Side-chain replacements in an antibody Fv against a ubiquitin-like domain

The target is a ubiquitin-like domain-containing protein from Rummeliibacillus.

Target sequence: MNHKRVTIDFMQSGGGNYDIAISQKMTVKQLLQSLAASLHTSIDLNSVIKLPLKQKTMMPEDRFMDYSISNGELLVVYSEQDKKGES

Starting Fv, with heavy (HC) and light (LC) chains each numbered sequentially: VH: EVQLVESGGGLVQPGGSLRLSCAASGYTFRYNSMHWVRQAPGKGLEWVGMIYPGWSTTRFNPNFKDRFTISADTSKNTAYLQMNSLRAEDTAVYYCATIDGDVRAFDYWGQGTLVTVSS VL: DIQMTQSPSSLSASVGDRVTITCKSSQSLDDDDDGDDPIAWYQQKPGKAPKLLIYWASNLESGVPSRFSGSGSGTDFTLTISSLQPEDFATYYCQQRTAPSVTFGQGTKVEIK

Predicted complex (target, then binder):
């Protein structure tokens, strides 16, 4: 019961979104490493994940279970490049 | 080699202010959290708070959030602990420590800097 | 906030003794019991900064002697020194990191008998 189905959103960086299962024991950085590998793409591993439904921001070393992630949670990936683009 | 060096400790009167510095080297300061931990004489370790320098995100032990602030200057690889409205019970050695993100534990510590709050 | 309670607060032991220190969290740090809880153990000698021994409840930090081991899950965690050496007389702390908080146990002083 430590897996949740979530939507990962890269739309700030011009990427798409993806419905995936995540282990709640994973850190943000571990998830991004796994996604980079499975999607065969480069991902900024120092990105943060915003949780708009909870109005929280997860740092790279944070675990998903520390934030009470539920099924259907939206995870918005936000890189330093995305931060600069917003200016 | 990771090195953390605290400075800025000293004697201060109750109600006063003091800023501590933690100069860091040997790792990517911008993308690793930096923590302040204190230890009163003869007492245990107490987490004060932390900063993620690249994002300027801070988190605090609730006991300190009203009187202490944490900042960082990524161009100098230096974190700061600003302490205001100091009390005698704030007398402690103040350490900075950093976390390897995969370890989730403080694998590097500075030597500490002593803050003494007394008349 | 998650509280971490260590026991005992102090103990006296001889070189060669097996020493066990326990740490209990006020709430579970993980929702299963596969032994990867975010618990760390530190050793501190007088006048020195703490030194990391164990992370993720049971992983030995590089350069730490194999006589040190950690175990436990959920709320109950232990640090074991299988054969106490003269350099092991120190104070030991457990620590949890569950965002956003970091909490230390109050410490266990291991003294020479």
């Amino acid at each position: 019961m430590n897996h949740k189905r979530v939507t990962i959103d890269f739309m700030q960086s011009g990427g798409g979104n993806y419905d995936i299962a995540i282990s709640q024991k994973m850190t943000v950085k571990q998830l991004l490493q796994s996604l980079a590998a499975s999607l065969h793409t480069s991902i900024d591993l120092n990105s943060v994940i915003k949780l708009p439904l909870k109005q929280k921001t997860m740092m790279p070393e944070d675990r998903f279970m520390d934030y009470s992630i539920s099924n259907g949670e939206l995870l918005v990936v936000y890189s330093e490049q995305d931060k600069k683009g917003e200016s | 080699e990771v090195q953390l060096v605290e400075s800025g400790g000293g004697l201060v009167q109750p109600g006063g202010s003091l800023r501590l510095s933690c100069a860091a080297s040997g790792y990517t300061f911008r993308y690793n959290s930096m923590h302040w931990v204190r230890q009163a004489p003869g007492k245990g370790l107490e987490w004060v708070g932390m900063i993620y320098p690249g994002w300027s995100t801070t988190r605090f032990n609730p006991n300190f959030k009203d009187r202490f602030t944490i900042s960082a200057d990524t161009s100098k690889n230096t974190a700061y602990l600003q302490m205001n409205s100091l009390r005698a019970e704030d007398t402690a050695v103040y350490y900075c420590a950093t976390i390897d993100g995969d370890v989730r534990a403080f694998d590097y510590w500075g030597q500490g800097t002593l803050v003494t709050v007394s008349s | 906030d998650i509280q971490m309670t260590q026991s005992p607060s102090s103990l006296s032991a001889s070189v060669g003794d097996r020493v066990t220190i326990t740490c209990k969290s006020s709430q579970s740090l993980d929702d299963d019991d596969d032994g990867d809880d975010p618990i760390a153990w530190y050793q501190q000698k007088p006048g020195k900064a703490p030194k990391l021994l164990i992370y993720w409840a049971s992983n030995l930090e590089s350069g730490v002697p194999s006589r040190f081991s950690g175990s436990g899950s959920g709320t109950d965690f232990t640090l074991t020194i299988s054969s106490l050496q003269p350099e092991d007389f120190a104070t030991y702390y457990c620590q949890q990191r569950t965002a956003p908080s970091v909490t230390f146990g109050q410490g266990t002083k291991v003294e020479i008998k």

Every structure and outcome here is a computed view of the interface, and none comes from a laboratory measurement.

Candidate 1. With glycine in place of HC Arg104 and leucine in place of LC Arg97, the Fv is predicted to bind far more weakly than the starting design. The arginines had formed salt bridges with target Glu61, Asp62 and Asp66. Without them the Fv docks differently, with LC Leu97 against target Leu53, which suggests that this acidic patch helps orient it.

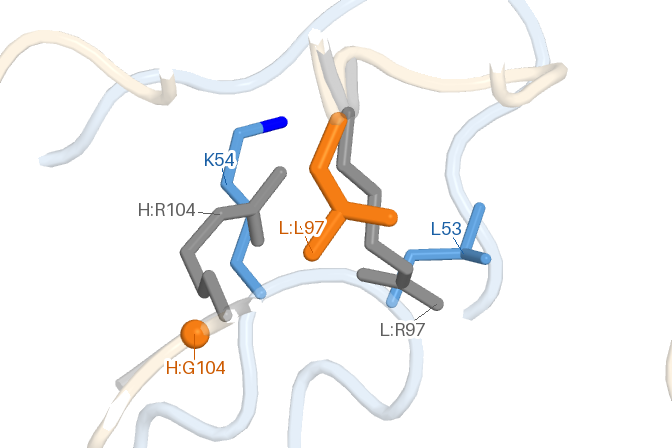
Glycine in place of HC Arg104 and leucine in place of LC Arg97 near target Leu53 and Lys54, with the old binder overlaid on the new pose (old side chains gray, new orange, target blue). These views use one predicted model apiece and draw its polar contacts as dashes; the discussion ignores those that don't recur across predictions.

Candidate 2. Threonine in place of HC Tyr31, histidine in place of LC Asp32 and lysine in place of LC Ala99 weaken the modelled interaction. Threonine still touches target Asn46 but gives up a hydrogen bond to Glu80, and histidine loses the salt bridge to target Lys25. Lysine, despite its complementary charge, only grazes target Asp66, where alanine fitted closely and made a backbone hydrogen bond.

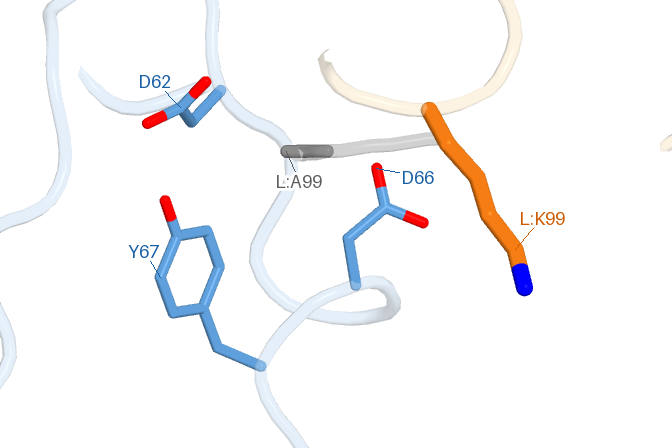
Lysine in place of LC Ala99, with target Asp62, Asp66 and Tyr67.

Candidate 3. With arginine in place of HC Tyr31, leucine in place of HC Arg104 and isoleucine in place of LC Leu29, the Fv is predicted to bind more tightly and becomes the current lead. HC Arg31 trades contact with target Glu80 for a salt bridge to Asp44. HC Leu104 rests against target Glu61 and Arg63, giving up a bridge to Asp66 but probably relieving repulsion from Arg63. LC residue 29 stays marginal to the interface.

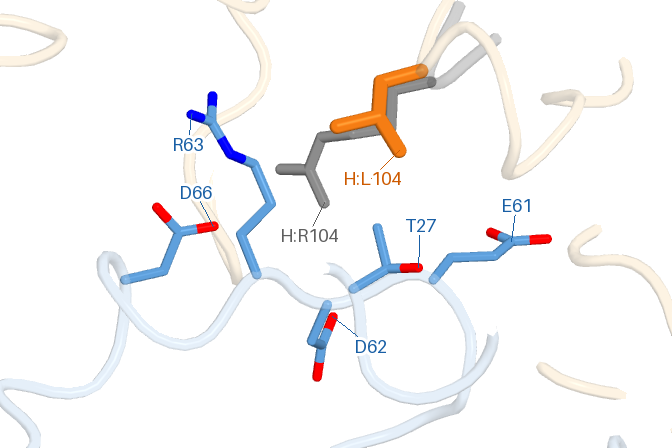
Leucine in place of HC Arg104, with target Glu61, Arg63 and Asp66.

Candidate 4. Lysine in place of HC Arg59, serine in place of HC Gly101 and methionine in place of LC Asp30 make binding less likely, by the model. Lysine keeps arginine's charge but neither its salt bridge to target Asp62 nor its hydrogen bond to Tyr67. Serine meets target Glu61, and methionine exchanges a bridge to target Lys25 for packing there and on Met65. The added packing apparently cannot repay the polar losses.

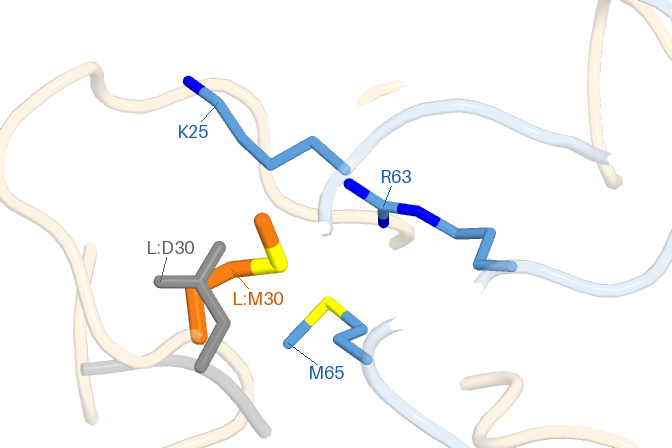
Methionine in place of LC Asp30, with target Lys25, Arg63 and Met65.

Candidate 5. With glutamate in place of HC Arg30 and leucine in place of LC Arg97, the Fv is far less likely to bind, by the model. In the current lead these arginines pair with target Glu80 and Asp62, respectively. No reliable complex emerges, plausibly because both pairs are broken and one acid would now face another.

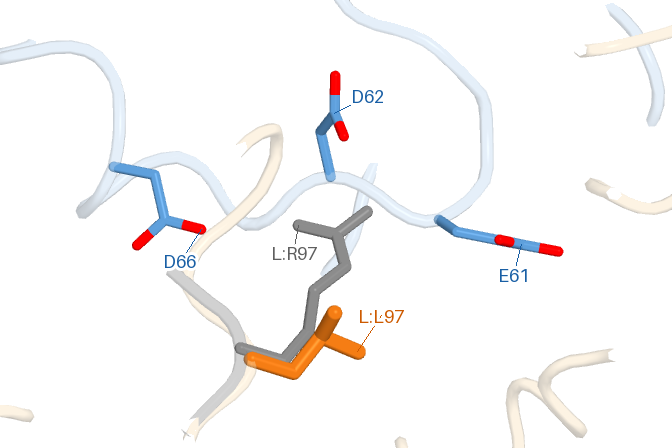
Leucine in place of LC Arg97, overlaid on the lead's pose near target Glu61, Asp62 and Asp66.

Candidate 6. This candidate has valine in place of HC Asn32, glutamate in place of LC Asp32, serine in place of LC Asp36 and asparagine in place of LC Arg97. The modelled interaction gets much weaker. Salt bridges from both aspartates to target Lys25 vanish, although glutamate preserves the charge, as does arginine's bridge to target Asp62. LC Ala99 also loses packing on the acidic patch, and valine finds no steady partner.

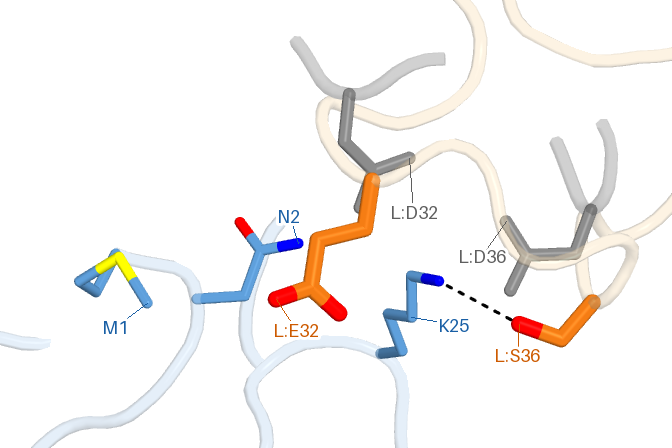
Glutamate in place of LC Asp32 and serine in place of LC Asp36, with target Met1, Asn2 and Lys25.

Candidate 7. Aspartate in place of HC Tyr52 and asparagine in place of LC Arg97 leave the Fv far less likely to bind, by the model. The tyrosine had covered target Met59 and Glu61, and the arginine had paired with target Asp62. The new docking is uncertain, but adding an acid and removing a base should suit this acidic loop poorly.

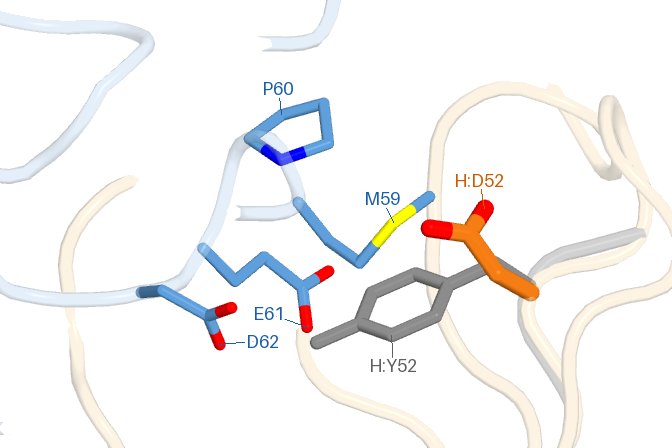
Aspartate in place of HC Tyr52, overlaid on the lead's pose near target Met59, Pro60, Glu61 and Asp62.

Candidate 8. With asparagine in place of LC Asp30 and tryptophan in place of LC Asp37, predicted binding is essentially unchanged, and the current lead stays. Asparagine leaves target Lys25 to lie against Met65 and hydrogen-bond to its backbone, perhaps offsetting the salt bridges lost from LC residues 30 and 32. The tryptophan makes no lasting contact.

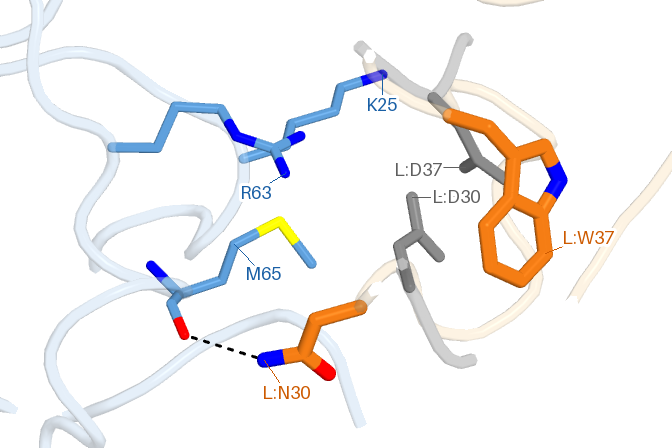
Asparagine in place of LC Asp30 and tryptophan in place of LC Asp37, with target Lys25, Arg63 and Met65.

Candidate 9. Phenylalanine in place of HC Ser33, threonine in place of LC Asp32 and serine in place of LC Asp37 make binding much less likely, by the model. HC Ser33 had hydrogen-bonded to target Glu61, and LC Asp32 had paired with target Lys25. A bulky ring may crowd the serine's site, though there is no dependable structure to confirm it.

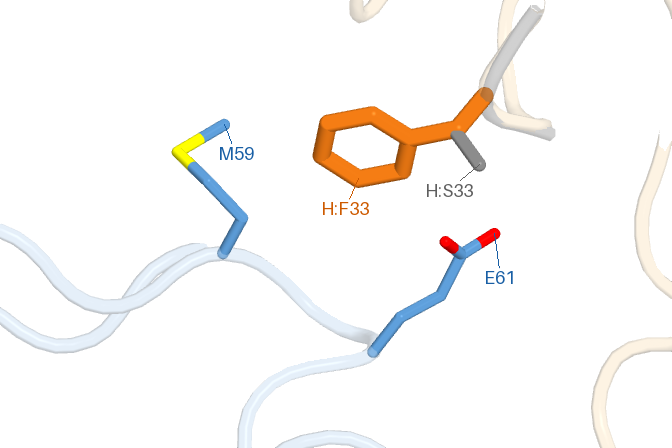
Phenylalanine in place of HC Ser33, overlaid on the lead's pose near target Met59 and Glu61.

Candidate 10. The replacements are glutamate in place of both HC Trp55 and HC Leu104, glutamine in place of LC Asp36 and lysine in place of LC Ala99. By the model, binding is far less likely. The tryptophan had spanned target Val48, Met59, Tyr78, Ser79, Glu80 and Lys83, a surface glutamate could hardly cover. Contacts with target Glu61, Lys25 and Asp66 are also at stake, and with the docking unresolved no single cause can be assigned.

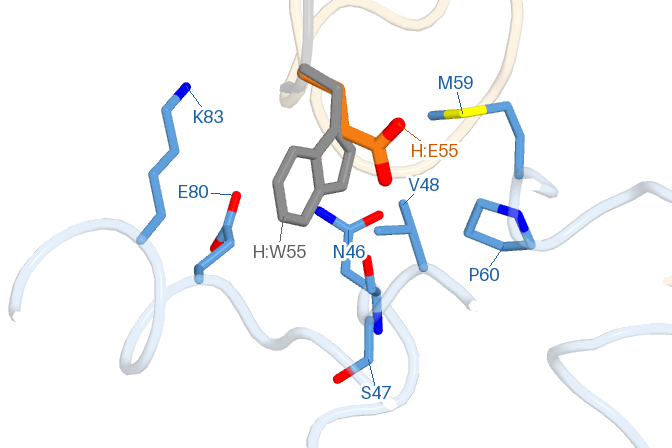
Glutamate in place of HC Trp55, overlaid on the lead's pose near target Asn46, Val48, Met59, Glu80 and Lys83.

Candidate 11. With asparagine in place of HC Leu104 and leucine in place of LC Arg97, the model finds binding much less likely. It cannot place the Fv reliably. The old leucine lay against target Glu61 and Arg63 and the arginine bridged to target Asp62, so both replacements probably disturb the hold on one loop.

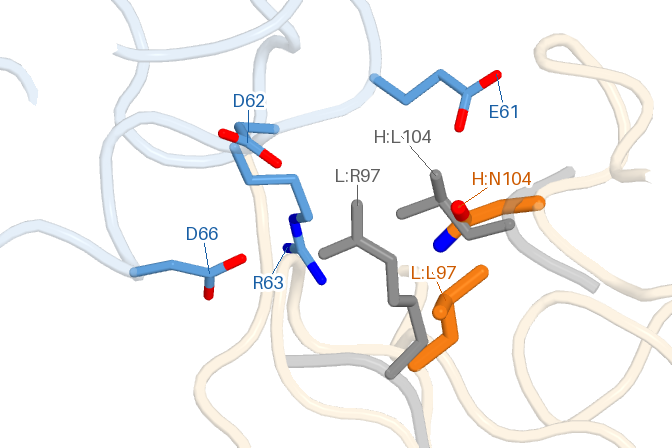
Asparagine in place of HC Leu104 and leucine in place of LC Arg97, overlaid on the lead's pose near target Glu61, Asp62 and Arg63.

Candidate 12. Tyrosine in place of HC Gly54 and asparagine in place of HC Thr57 strengthen the modelled interaction, and this candidate becomes the current lead. Glycine hardly reached target Glu80, whereas the ring lies against both Glu80 and Lys83. Asparagine keeps threonine's contact with target Met59. The new aromatic packing is the likelier source of the gain, although the replacements come together and HC Leu104 slips off target Arg63.

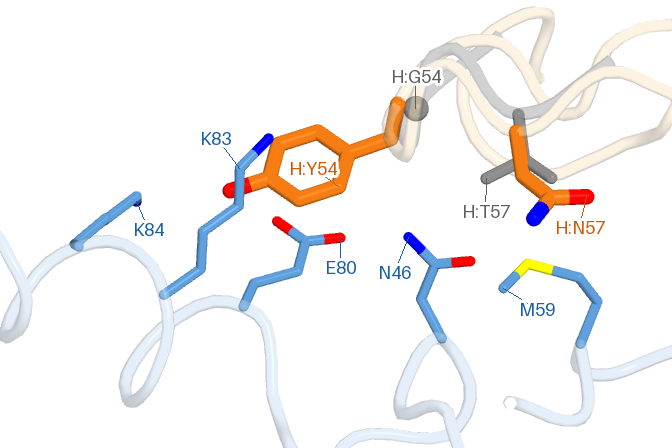
Tyrosine in place of HC Gly54 and asparagine in place of HC Thr57, with target Met59, Glu80 and Lys83.

Candidate 13. With lysine in place of both HC Arg30 and LC Pro38, and glutamate in place of LC Thr98, the Fv is predicted to bind far more weakly. HC Lys30 does not keep the bridge to target Glu80. LC Lys38 gains one to target Asp66 but sits near the like charge of Arg63, while LC Glu98 puts an acid beside target Asp66. HC Arg31 also loses its salt bridge, and LC Ala99 its backbone hydrogen bond.

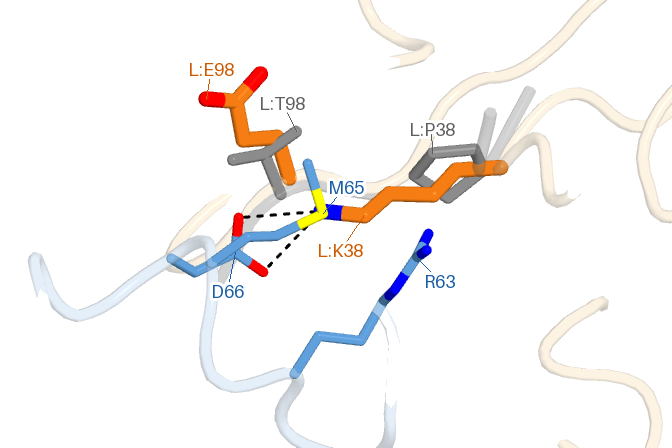
Lysine in place of LC Pro38 and glutamate in place of LC Thr98, with target Arg63, Met65 and Asp66.

Candidate 14. Aspartate in place of HC Arg31, glycine in place of HC Tyr54 and leucine in place of LC Arg97 make binding far less likely, by the model. No trustworthy complex results. The likely costs are the arginines' salt bridges to target Asp44, Glu61 and Asp62, and the ring's packing on target Glu80 and Lys83.

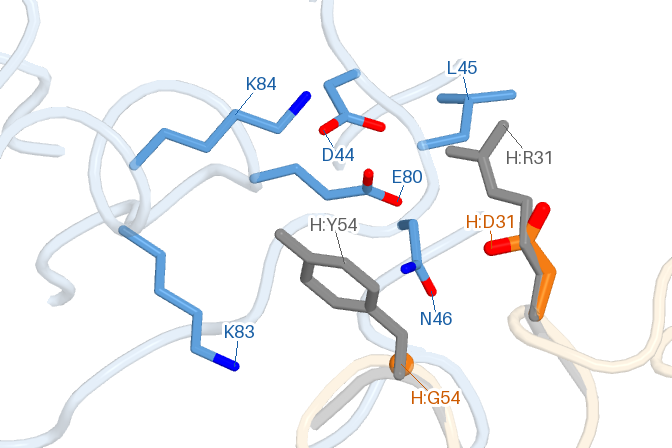
Aspartate in place of HC Arg31 and glycine in place of HC Tyr54, overlaid on the lead's pose near target Asp44, Asn46, Glu80 and Lys83.

Candidate 15. This candidate has tyrosine in place of HC Asn32, isoleucine in place of HC Asp100, aspartate in place of LC Gly35 and glycine in place of LC Pro100. It is predicted to bind more tightly and becomes the current lead. Direct contacts do not explain why: the new HC residues only brush target Lys29, and the LC pair have no steady partner. The loops may settle differently, since HC Arg30, Ile99 and Leu104 gain packing on target Glu80, Glu61 and Thr27, respectively, while some contacts elsewhere lapse.

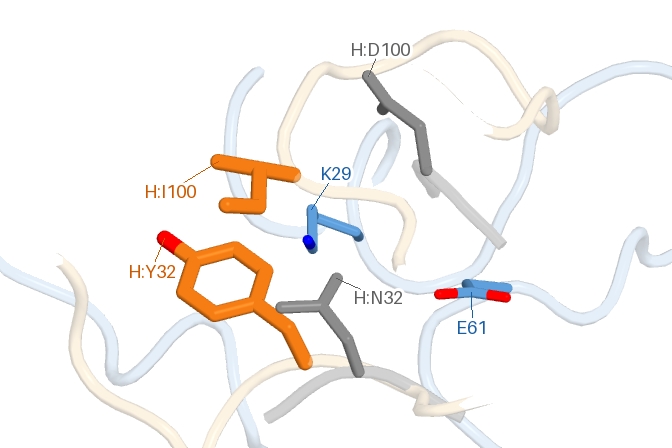
Tyrosine in place of HC Asn32 and isoleucine in place of HC Asp100, with target Lys29 and Glu61.

Candidate 16. With lysine in place of each of HC Arg31, Tyr52 and Asp102, and leucine in place of HC Tyr54, binding is much less likely, by the model. The tyrosines had covered target Met59 to Glu61, Glu80 and Lys83, and the arginine had paired with target Asp44. The docking is now uncertain, suggesting that extra positive charge cannot substitute for those fitted contacts.

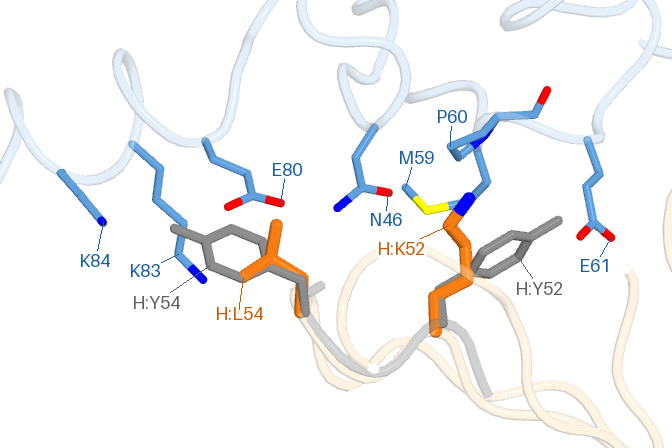
Lysine in place of HC Tyr52 and leucine in place of HC Tyr54, overlaid on the lead's pose near target Met59, Glu61, Glu80 and Lys83.

Candidate 17. Lysine in place of HC Asn57 and proline in place of HC Arg59 weaken the modelled interaction. Lysine still touches target Met59, but proline cannot supply the salt bridge to target Asp62 and may also strain the backbone. Farther off, LC Asp33 loses its bridge to target Lys25.

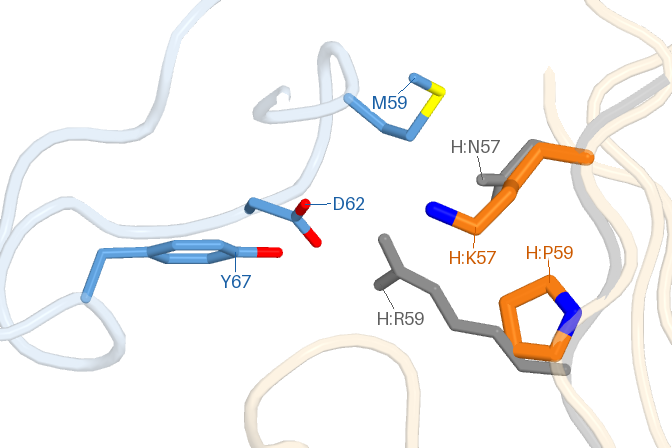
Lysine in place of HC Asn57 and proline in place of HC Arg59, with target Met59, Asp62 and Tyr67.

Candidate 18. With glycine in place of HC Tyr54 and asparagine in place of both HC Asp102 and HC Asp107, the Fv is predicted to bind more weakly. HC Asn102 meets target Gln30 and hydrogen-bonds to Gln33, while HC Asn107 stays out of contact. Such gains seem outweighed by losses that include the ring's packing on target Glu80 and Lys83 and the bridge from LC Asp33 to target Lys25.

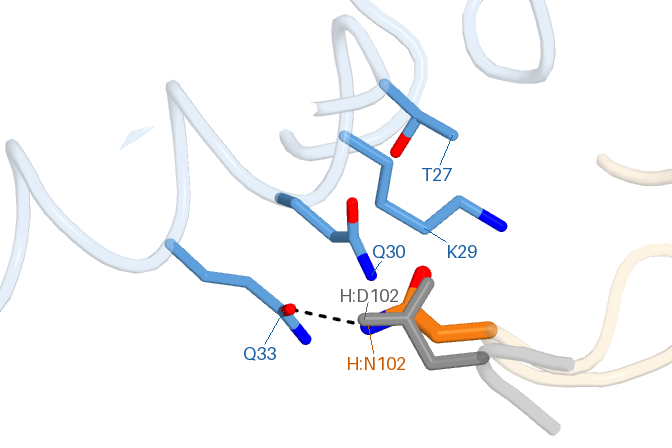
Asparagine in place of HC Asp102, with target Thr27, Lys29, Gln30 and Gln33.

The best design is candidate 15, which also carries the replacements of candidates 3 and 12. Its interface is modelled with confidence, and it is predicted to bind far more tightly than the starting Fv.

Final sequence: VH: EVQLVESGGGLVQPGGSLRLSCAASGYTFRRYSMHWVRQAPGKGLEWVGMIYPYWSNTRFNPNFKDRFTISADTSKNTAYLQMNSLRAEDTAVYYCATIIGDVLAFDYWGQGTLVTVSS VL: DIQMTQSPSSLSASVGDRVTITCKSSQSIDDDDDDDDPIAWYQQKPGKAPKLLIYWASNLESGVPSRFSGSGSGTDFTLTISSLQPEDFATYYCQQRTAGSVTFGQGTKVEIK

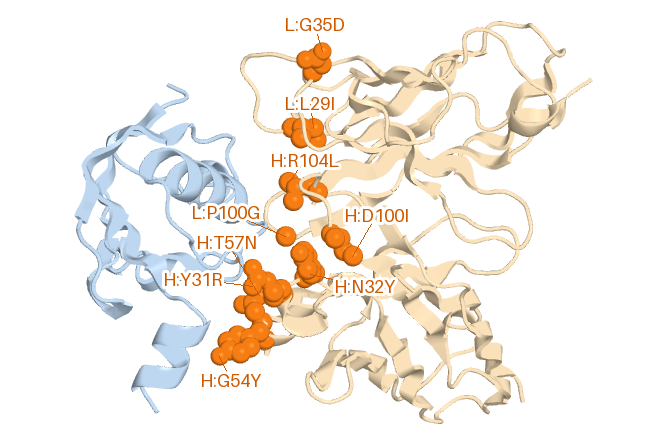
The final complex, with the target pale blue, the Fv pale orange and side chains that differ from the start as orange spheres.

The predictions favor arginines facing the target's acids: LC Arg97 and HC Arg59 at Glu61 and Asp62, HC Arg30 at Glu80, and HC Arg31 at Asp44. Every candidate lacking LC Arg97 fares far worse, and lysine does not reproduce the bridges at HC 30 or 59. They also favor aromatic rings at HC 52, 54 and 55, covering the target around Met59, Glu80 and Lys83. Small residues suit HC 33 and LC 99, leucine suits HC 104 beside target Arg63, and aspartates in the first LC loop suit target Lys25, though which ones pair with it varies.

The predictions disfavor stripping away those arginines or rings, adding bulk at the small positions, and setting like charges beside target Arg63 or the acidic patch. Because every candidate combines replacements, each preference for a single position remains an inference.